# Mutating a nanobody against an archaeal Roadblock/LAMTOR2 protein

A glycine within a helix, an uncommon home for so flexible a residue, marked the binding site on this archaeal Roadblock/LAMTOR2 domain-containing protein. The same helical surface carried several alanines, with loops alongside.

Target sequence: MMHMKALKEKLVTALEEMEASDPDIEASAVIRKDGLALASAIKHGDEGLIAAMSAAIYNIGSRAIKELSLGNIQRIMVNGKAGIIVMMGLDDKHILSVVTRPDSNMGLIITELTTTKEKLSKIL

Starting binder, a 114-residue nanobody: QVQLVESGGGLVQAGGSLRLSCAASGSISNAVLAGWYRQAPGKQRELVAAIFLDIYTLYADSVKGRFTLSRDNAKNTVYLQMNSLKPEDTAVYYCNVALRRSYWGQGTQVTVSS

Modelled complex:
Amino acid sequence: MMHMKALKEKLVTALEEMEASDPDIEASAVIRKDGLALASAIKHGDEGLIAAMSAAIYNIGSRAIKELSLGNIQRIMVNGKAGIIVMMGLDDKHILSVVTRPDSNMGLIITELTTTKEKLSKIL
Amino acid sequence: QVQLVESGGGLVQAGGSLRLSCAASGSISNAVLAGWYRQAPGKQRELVAAIFLDIYTLYADSVKGRFTLSRDNAKNTVYLQMNSLKPEDTAVYYCNVALRRSYWGQGTQVTVSS
């Protein structure tokens, strides 16, 4: 089993690789569903706030899908005029959260997130 | 900038109770998250209880039914009532409040003796 510092480094590397391959992704984090960040690649903004907000939104969205009998949650997208937050579950305890430019191609973003989810899931 | 000050920790026998308080230097009514995490030596910090978006409260499975989170917005204070304490609850307990930034207290030691 990987040491905690080595785990964080591998997660950060995967996030940085994703951001390097898609410049429309401006920030990313691997977040515990209990509201703490495990790793992030964020130039601007507060890691703790992003973690708390992502956990809150994702957990509420997951409950909504369950209560409405709509199967398993796939992702949440929140569109603001200055950016888009996209959240995707990694496993039963973790979330991938990213912030993108407002005019990003969401099909390309979702593809990049799905690829990165596979990498992160092997590390977690 | 918001400062958080925890109090109410200490040494208590198993089965006993403690009430932790976290006094914030500013308003916490708009917090995205307000609650408590804990960390035992050599372990990762873990959630104990937190209210998210003033909508729902999440408790760690290990504390459900024994701990109760509450908040007094008029006093800018978050409380954790800890009942039926066990030795495995021994940890440093940290208050966390996420507003425009995430703020942490310095921690208060809780030690539960068998």

All structures and outcomes were computed rather than measured, with binding changes reflecting how a structure prediction model rated each variant's interface. Numbering is sequential along each chain and follows no antibody scheme. Target residues are always labelled as such, and all others are the binder's.

In the starting model, CDR1 and CDR2 lay along the helical surface from target L49 to I60, while CDR3 met target D46 and G48. The framework reached target M4, R32, D34 and L36. Each trial began from the best design so far.

## Trial 1: Y56F

Y56, in CDR2, rested against target A56, N59 and I60 and hydrogen-bonded to target N59. Think of Y56F as a predicted upgrade to binding, and one that was carried forward. Phenylalanine kept all three packing contacts while giving up the hydrogen bond. The ring probably supplied what mattered, and the hydroxyl may not have repaid the cost of shedding its water.

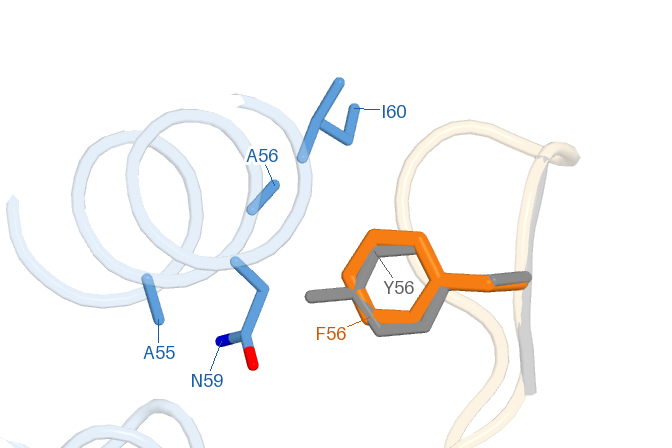
Y56F near target A56, N59 and I60, with the old side chain gray, the new one orange and target residues blue. Only one of the repeated predictions is pictured each time, with dashes for its possible hydrogen bonds; some don't hold up in repeat predictions, and the text doesn't count them.

## Trial 2: I55L and S102Q

I55, in CDR2, now only grazed target I60. S102, in CDR3, lay against target G48 and made a backbone hydrogen bond to target D46. Relative to the best design so far, the pair was predicted to benefit binding, and both mutations were kept.

L55 packed against target I60. Q102 traded the old bond for hydrogen bonds to the backbones of target G35 and G48, while V32 lost contact with target L49. Glycine leaves its backbone accessible, which plausibly suited a long side chain ending in an amide, but this trial alone could not divide the credit.

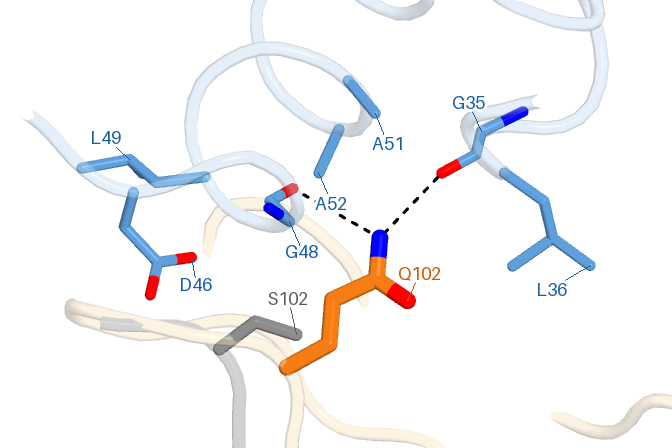
S102Q among target G35, L36, D46 and G48.

## Trial 3: Q102I

Q102 bridged the backbones of target G35 and G48. The Q102I variant was predicted to bind far worse and was dropped. Isoleucine still touched target G48, but its hydrocarbon side chain cannot form hydrogen bonds, so it probably left those backbone groups without a partner.

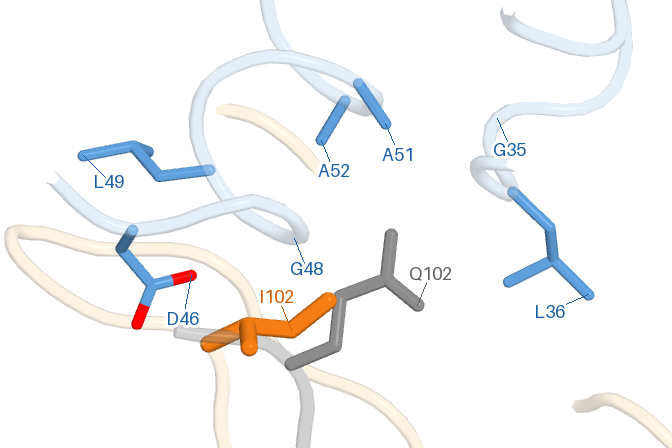
Q102I beside target G35, G48 and A52.

## Trial 4: L99S

L99, in CDR3, only brushed target L49. With L99S in the binder, affinity was expected to fall, so leucine stayed. Serine brushed the same residue, but Q102 lost both hydrogen bonds. New contacts from V32 to target L49 and from F52 to target G35 did not compensate. L99 may have helped shape the loop that presented Q102.

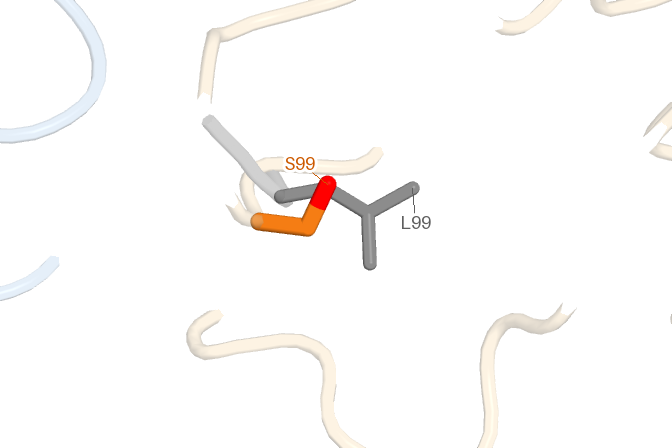
L99S, with no target residue close enough to be drawn.

## Trial 5: Q102L

Leucine, similar in size to glutamine, replaced the residue bonded to target G35 and G48. Think of Q102L as a large predicted downgrade, which was not kept. Packing against target G48 survived, and V32, F52 and R101 each gained a contact, yet both hydrogen bonds vanished. Filling the space apparently could not replace the amide's chemistry.

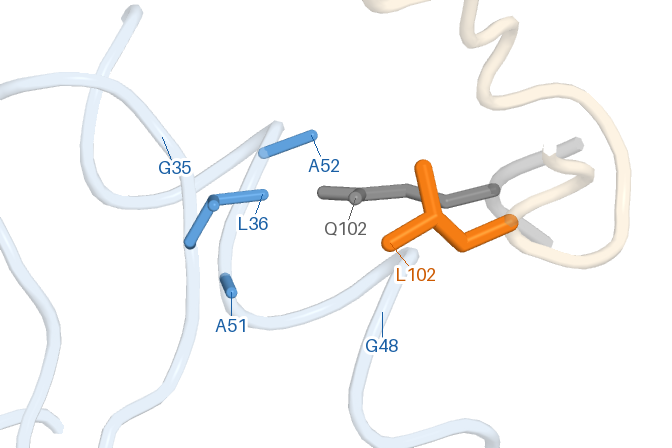
Q102L near target G35, L36 and G48.

## Trial 6: F52L and Q102S

F52, in CDR2, sat against target A56, and Q102 linked target G35 and G48. Together, F52L and Q102S were predicted to be strongly detrimental, and neither was retained. L52 still reached target A56, though F56 no longer did. S102 returned to its backbone bond with target D46, presumably too short to span the glycines. Either mutation could have contributed to the loss.

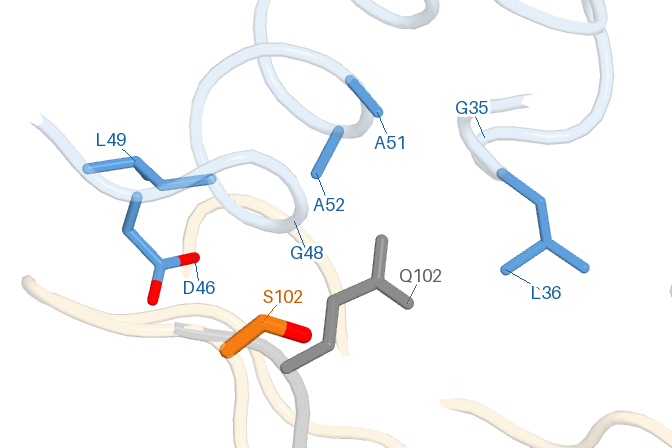
Q102S with target G35, D46 and G48.

## Trial 7: F52I and F56Y

Both phenylalanines touched target A56, and F56 also covered target N59 and I60. The double variant was modelled as binding far worse and was set aside. I52 stayed on target A56, but Y56 shifted to target R63, and L33 lost target A52. Tyrosine had occupied the original patch in the starting design, so its displacement may have depended on the changed residues around it.

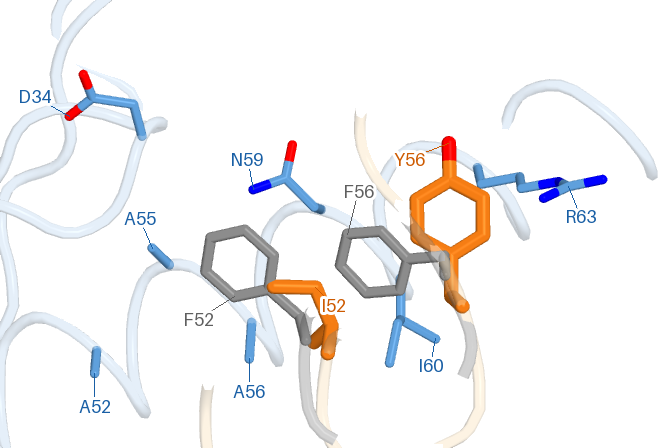
F52I and F56Y near target A56, N59, I60 and R63.

## Trial 8: F56V

The F56 ring spanned target A56, N59 and I60. For a binder carrying F56V, computed affinity fell, and F56 remained. Valine reached only target I60, probably because it was too small to cover the patch. F52 and L53 picked up contacts, while L47 lost a backbone hydrogen bond to target D34.

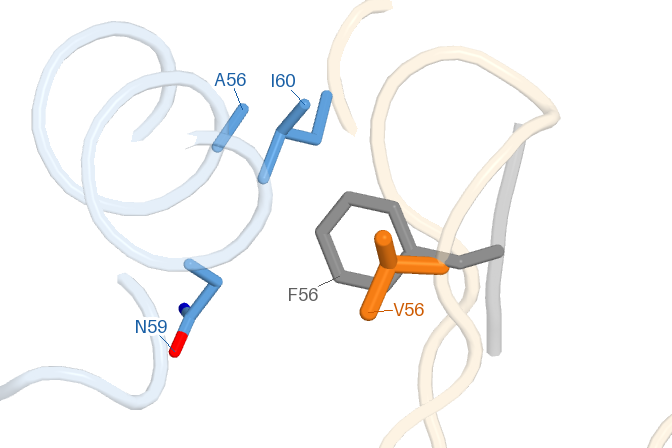
F56V facing target A56, N59 and I60.

## Trial 9: F52I and F56A

These mutations removed both CDR2 rings from the patch formed by target A56, N59 and I60. The pair amounted to a large predicted downgrade and was discarded. I52 touched target A56 and I60, and L53 also reached target I60, but the binder's new alanine merely skimmed target R63. L33 lost target A52. The smaller side chains apparently could not replace the broad aromatic surfaces.

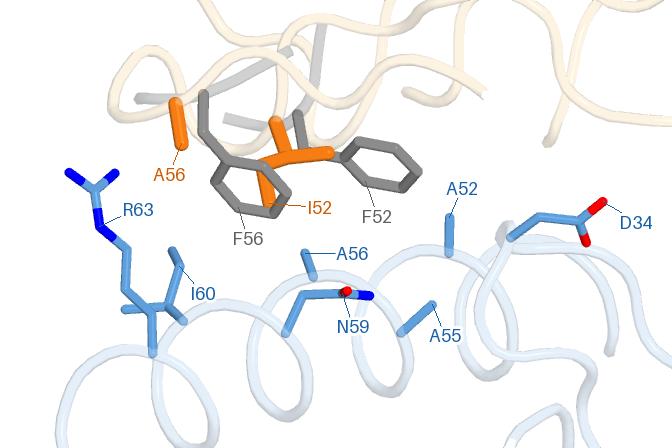
F52I and F56A beside target A56, I60 and R63.

## Trial 10: L58W

L58, in CDR2, made only glancing contact with target K33 and N59. L58W was predicted to be highly detrimental relative to the best design so far, which stayed unchanged. Tryptophan scarcely reached target N59, and F56 lost target A56. The bulky ring may have disturbed its neighbour without adding useful packing of its own.

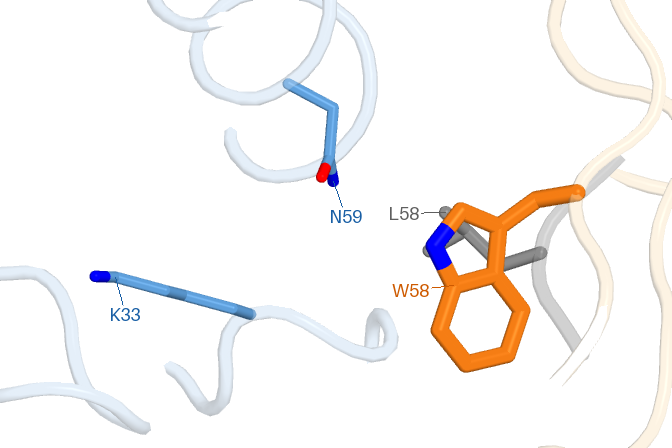
L58W near target K33 and N59.

## Trial 11: L99G

L99 lay at the fringe of the interface, just reaching target L49. The L99G variant was predicted to bind much worse and was not kept. The faint contact persisted, but both Q102 hydrogen bonds disappeared, as they had with serine. This strengthened the inference that leucine supported the shape of CDR3, which flexible glycine could have loosened further.

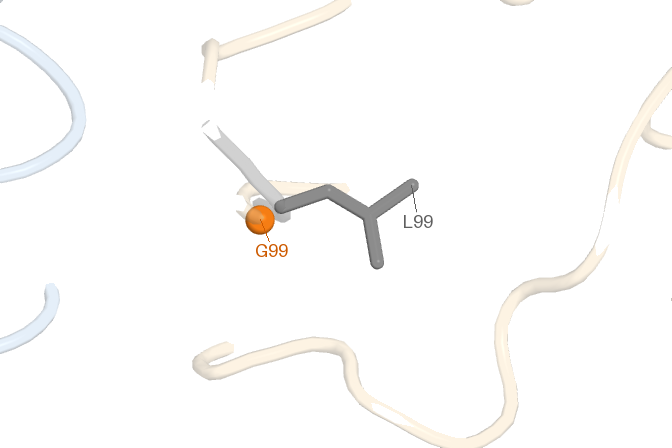
L99G, with no target residue near enough to appear.

## Trial 12: F52I and L53S

F52 touched target A56, while its CDR2 neighbour L53 lay against target M53 and A56. With both mutations, expected affinity fell sharply, and the pair was rejected. I52 reached target A56 and I60, but S53 found no stable contact. V32 and L33 lost target A52, which Q102 now touched, and F56 lost target A56. The hydrophobic cluster seemed to have rearranged, though neither mutation could be blamed alone.

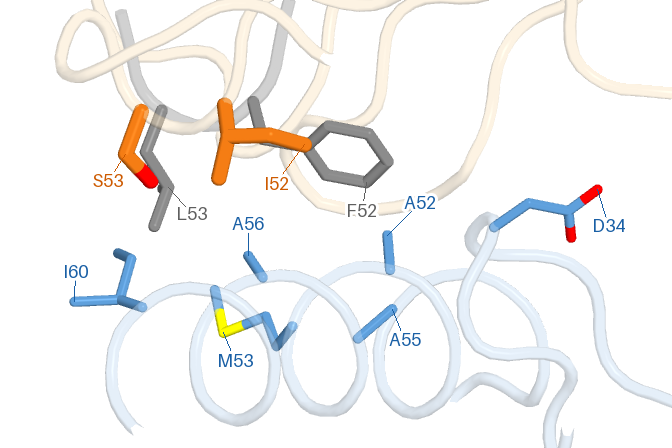
F52I and L53S along target A52, M53, A56 and I60.

## Trial 13: L33P and F56V

L33, in CDR1, rested on target A52, and F56 covered target A56, N59 and I60. Think of this pair as a severe downgrade in predicted binding, and it went no further. The binder could not be placed reliably, so no contacts could explain the result. F56V had already been unfavorable alone, and proline may have added backbone strain.

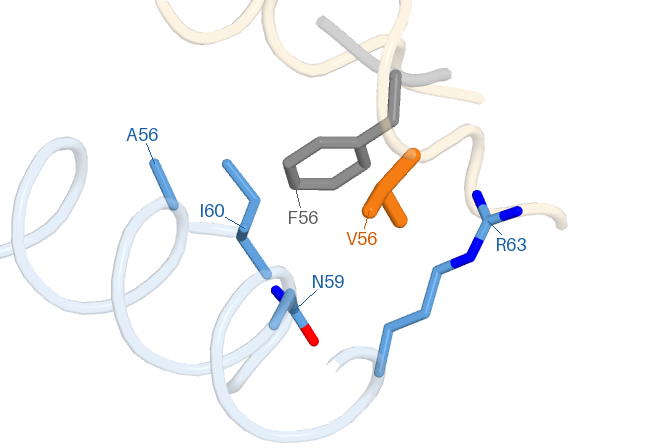
F56V with target A56, N59, I60 and R63.

## Trial 14: L33S and F56P

The same positions changed again, L33 over target A52 and F56 over target A56, N59 and I60. The combination was predicted to harm binding greatly and was dropped. S33 hardly reached target A52, and P56 held no lasting contact, although F52 gained target G35. Losing hydrophobic packing in two loops at once was a likely cause.

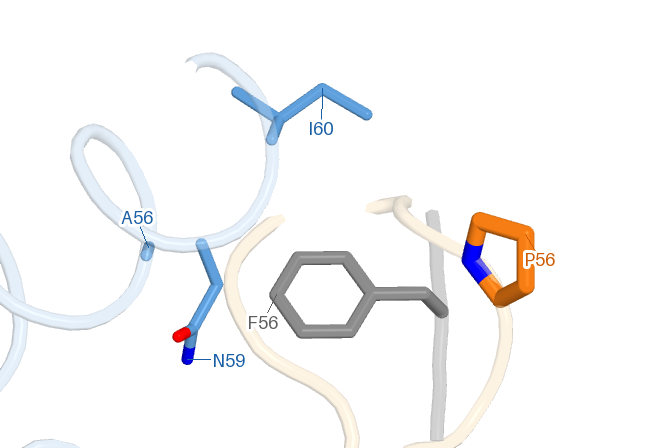
F56P near target A56, N59 and I60.

## Trial 15: L55I

L55 packed against target I60, and this mutation restored the starting residue. The L55I variant was predicted to bind about as well, so the best design so far kept leucine. Isoleucine only grazed target I60, suggesting that closer packing there mattered little. Because Q102 was still present, this reversion pointed to S102Q as the main source of the gain in trial 2.

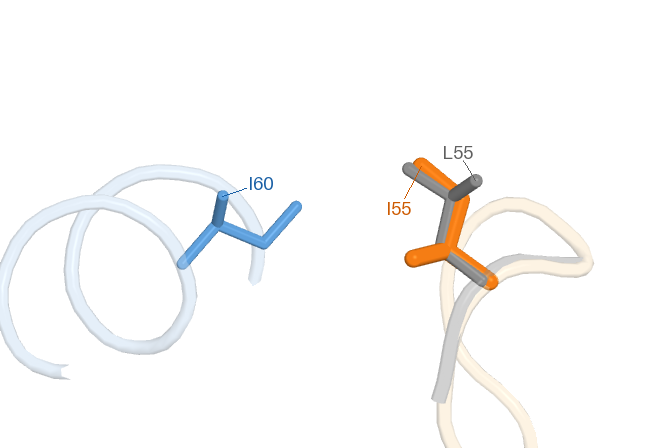
L55I beside target I60.

## Trial 16: Q102T

Threonine, shorter but still polar, replaced the glutamine bonded to target G35 and G48. With Q102T, modelled affinity dropped steeply, so glutamine stayed. T102 touched target G48 and formed hydrogen bonds to target D46 and the backbone of target L49, while V32 and F52 gained contacts. The particular bridge between the glycines seemed to matter more than simply having hydrogen bonds.

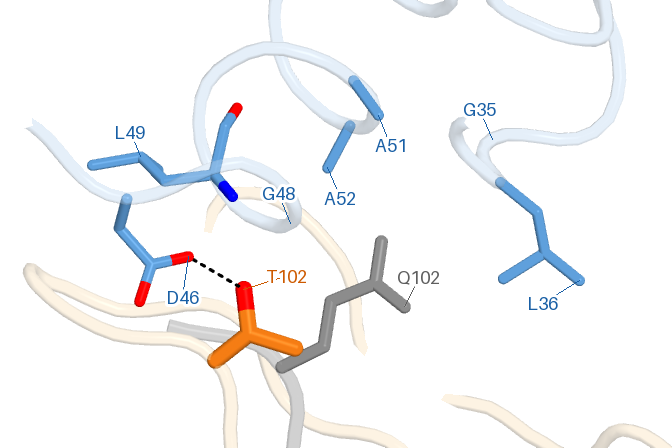
Q102T among target G35, D46, G48 and L49.

## Trial 17: A98M

A98, in CDR3, made only slight contact with target A52. A98M proved a large predicted downgrade and was not adopted. Methionine packed against target G48, L49 and A52, but Q102 lost both hydrogen bonds and its packing against target G48. The longer side chain probably crowded glutamine out.

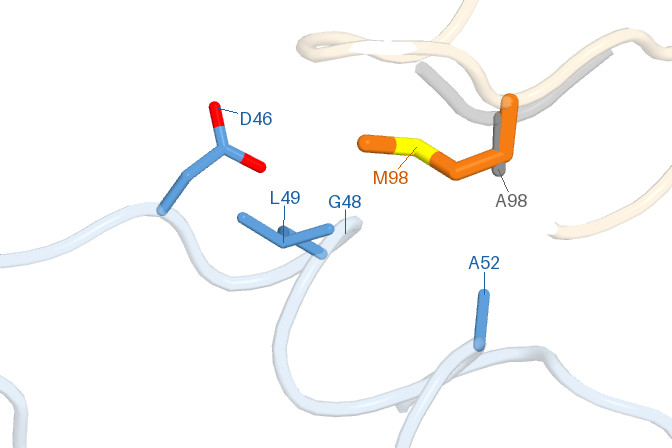
A98M near target G48, L49 and A52.

## Trial 18: F52I and L58D

F52 rested on target A56, and L58 lightly touched target K33 and N59. The pair was predicted to be very detrimental and was discarded. I52 kept target A56, D58 made no consistent contact, and F56 lost target A56 and N59. Either removing the ring or adding a charge could have unsettled F56.

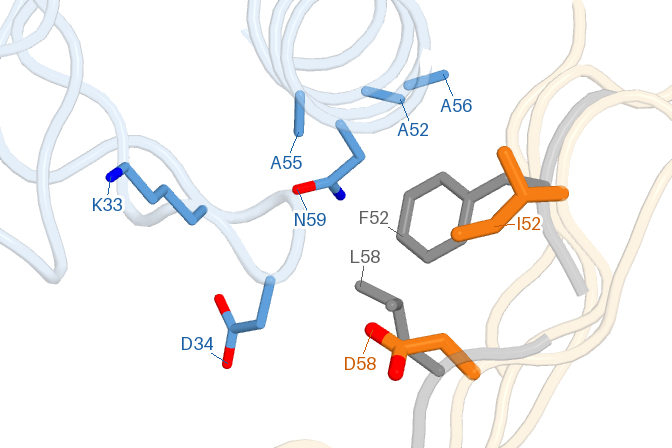
F52I and L58D with target K33, D34, A56 and N59.

## The final design

The overall best came from trial 2 and carried Y56F, I55L and S102Q. It was predicted to bind far better than the starting nanobody, with a confidently modelled interface.

Final sequence: QVQLVESGGGLVQAGGSLRLSCAASGSISNAVLAGWYRQAPGKQRELVAAIFLDLFTLYADSVKGRFTLSRDNAKNTVYLQMNSLKPEDTAVYYCNVALRRQYWGQGTQVTVSS

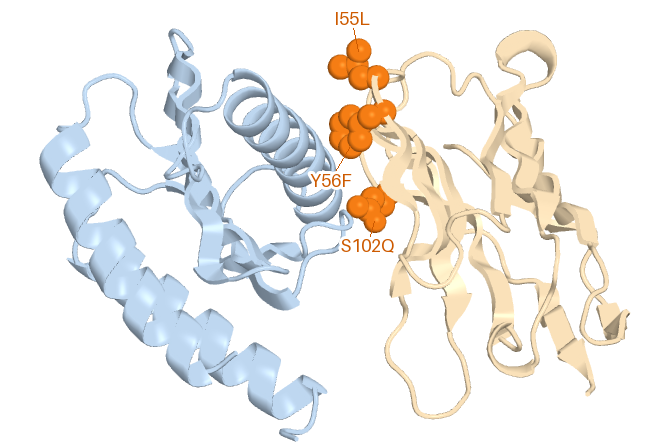
The whole final complex, with the target pale blue, the binder pale orange and the side chains that differ from the start as orange spheres.

## What this target wants from a binder

The predictions favored glutamine at binder position 102, bridging the backbones of target G35 and G48. Hydrophobic and shorter polar replacements all fared much worse. They also favored a small A98 and leucine at position 99, apparently to give that glutamine room and support.

Over target A56, N59 and I60, the predictions favored phenylalanine at binder position 56, while position 55 accepted leucine or isoleucine. Hydrophobic L33, F52 and L53 looked worth keeping, although they were only mutated in pairs. Framework residues Y37, Q44, R45, L47 and W104 also contacted the target but went untested.

The changes to avoid were shrinking F56, putting tryptophan at position 58, and crowding or loosening CDR3. Extra contacts did not improve predicted binding when they came at the expense of Q102 or F56.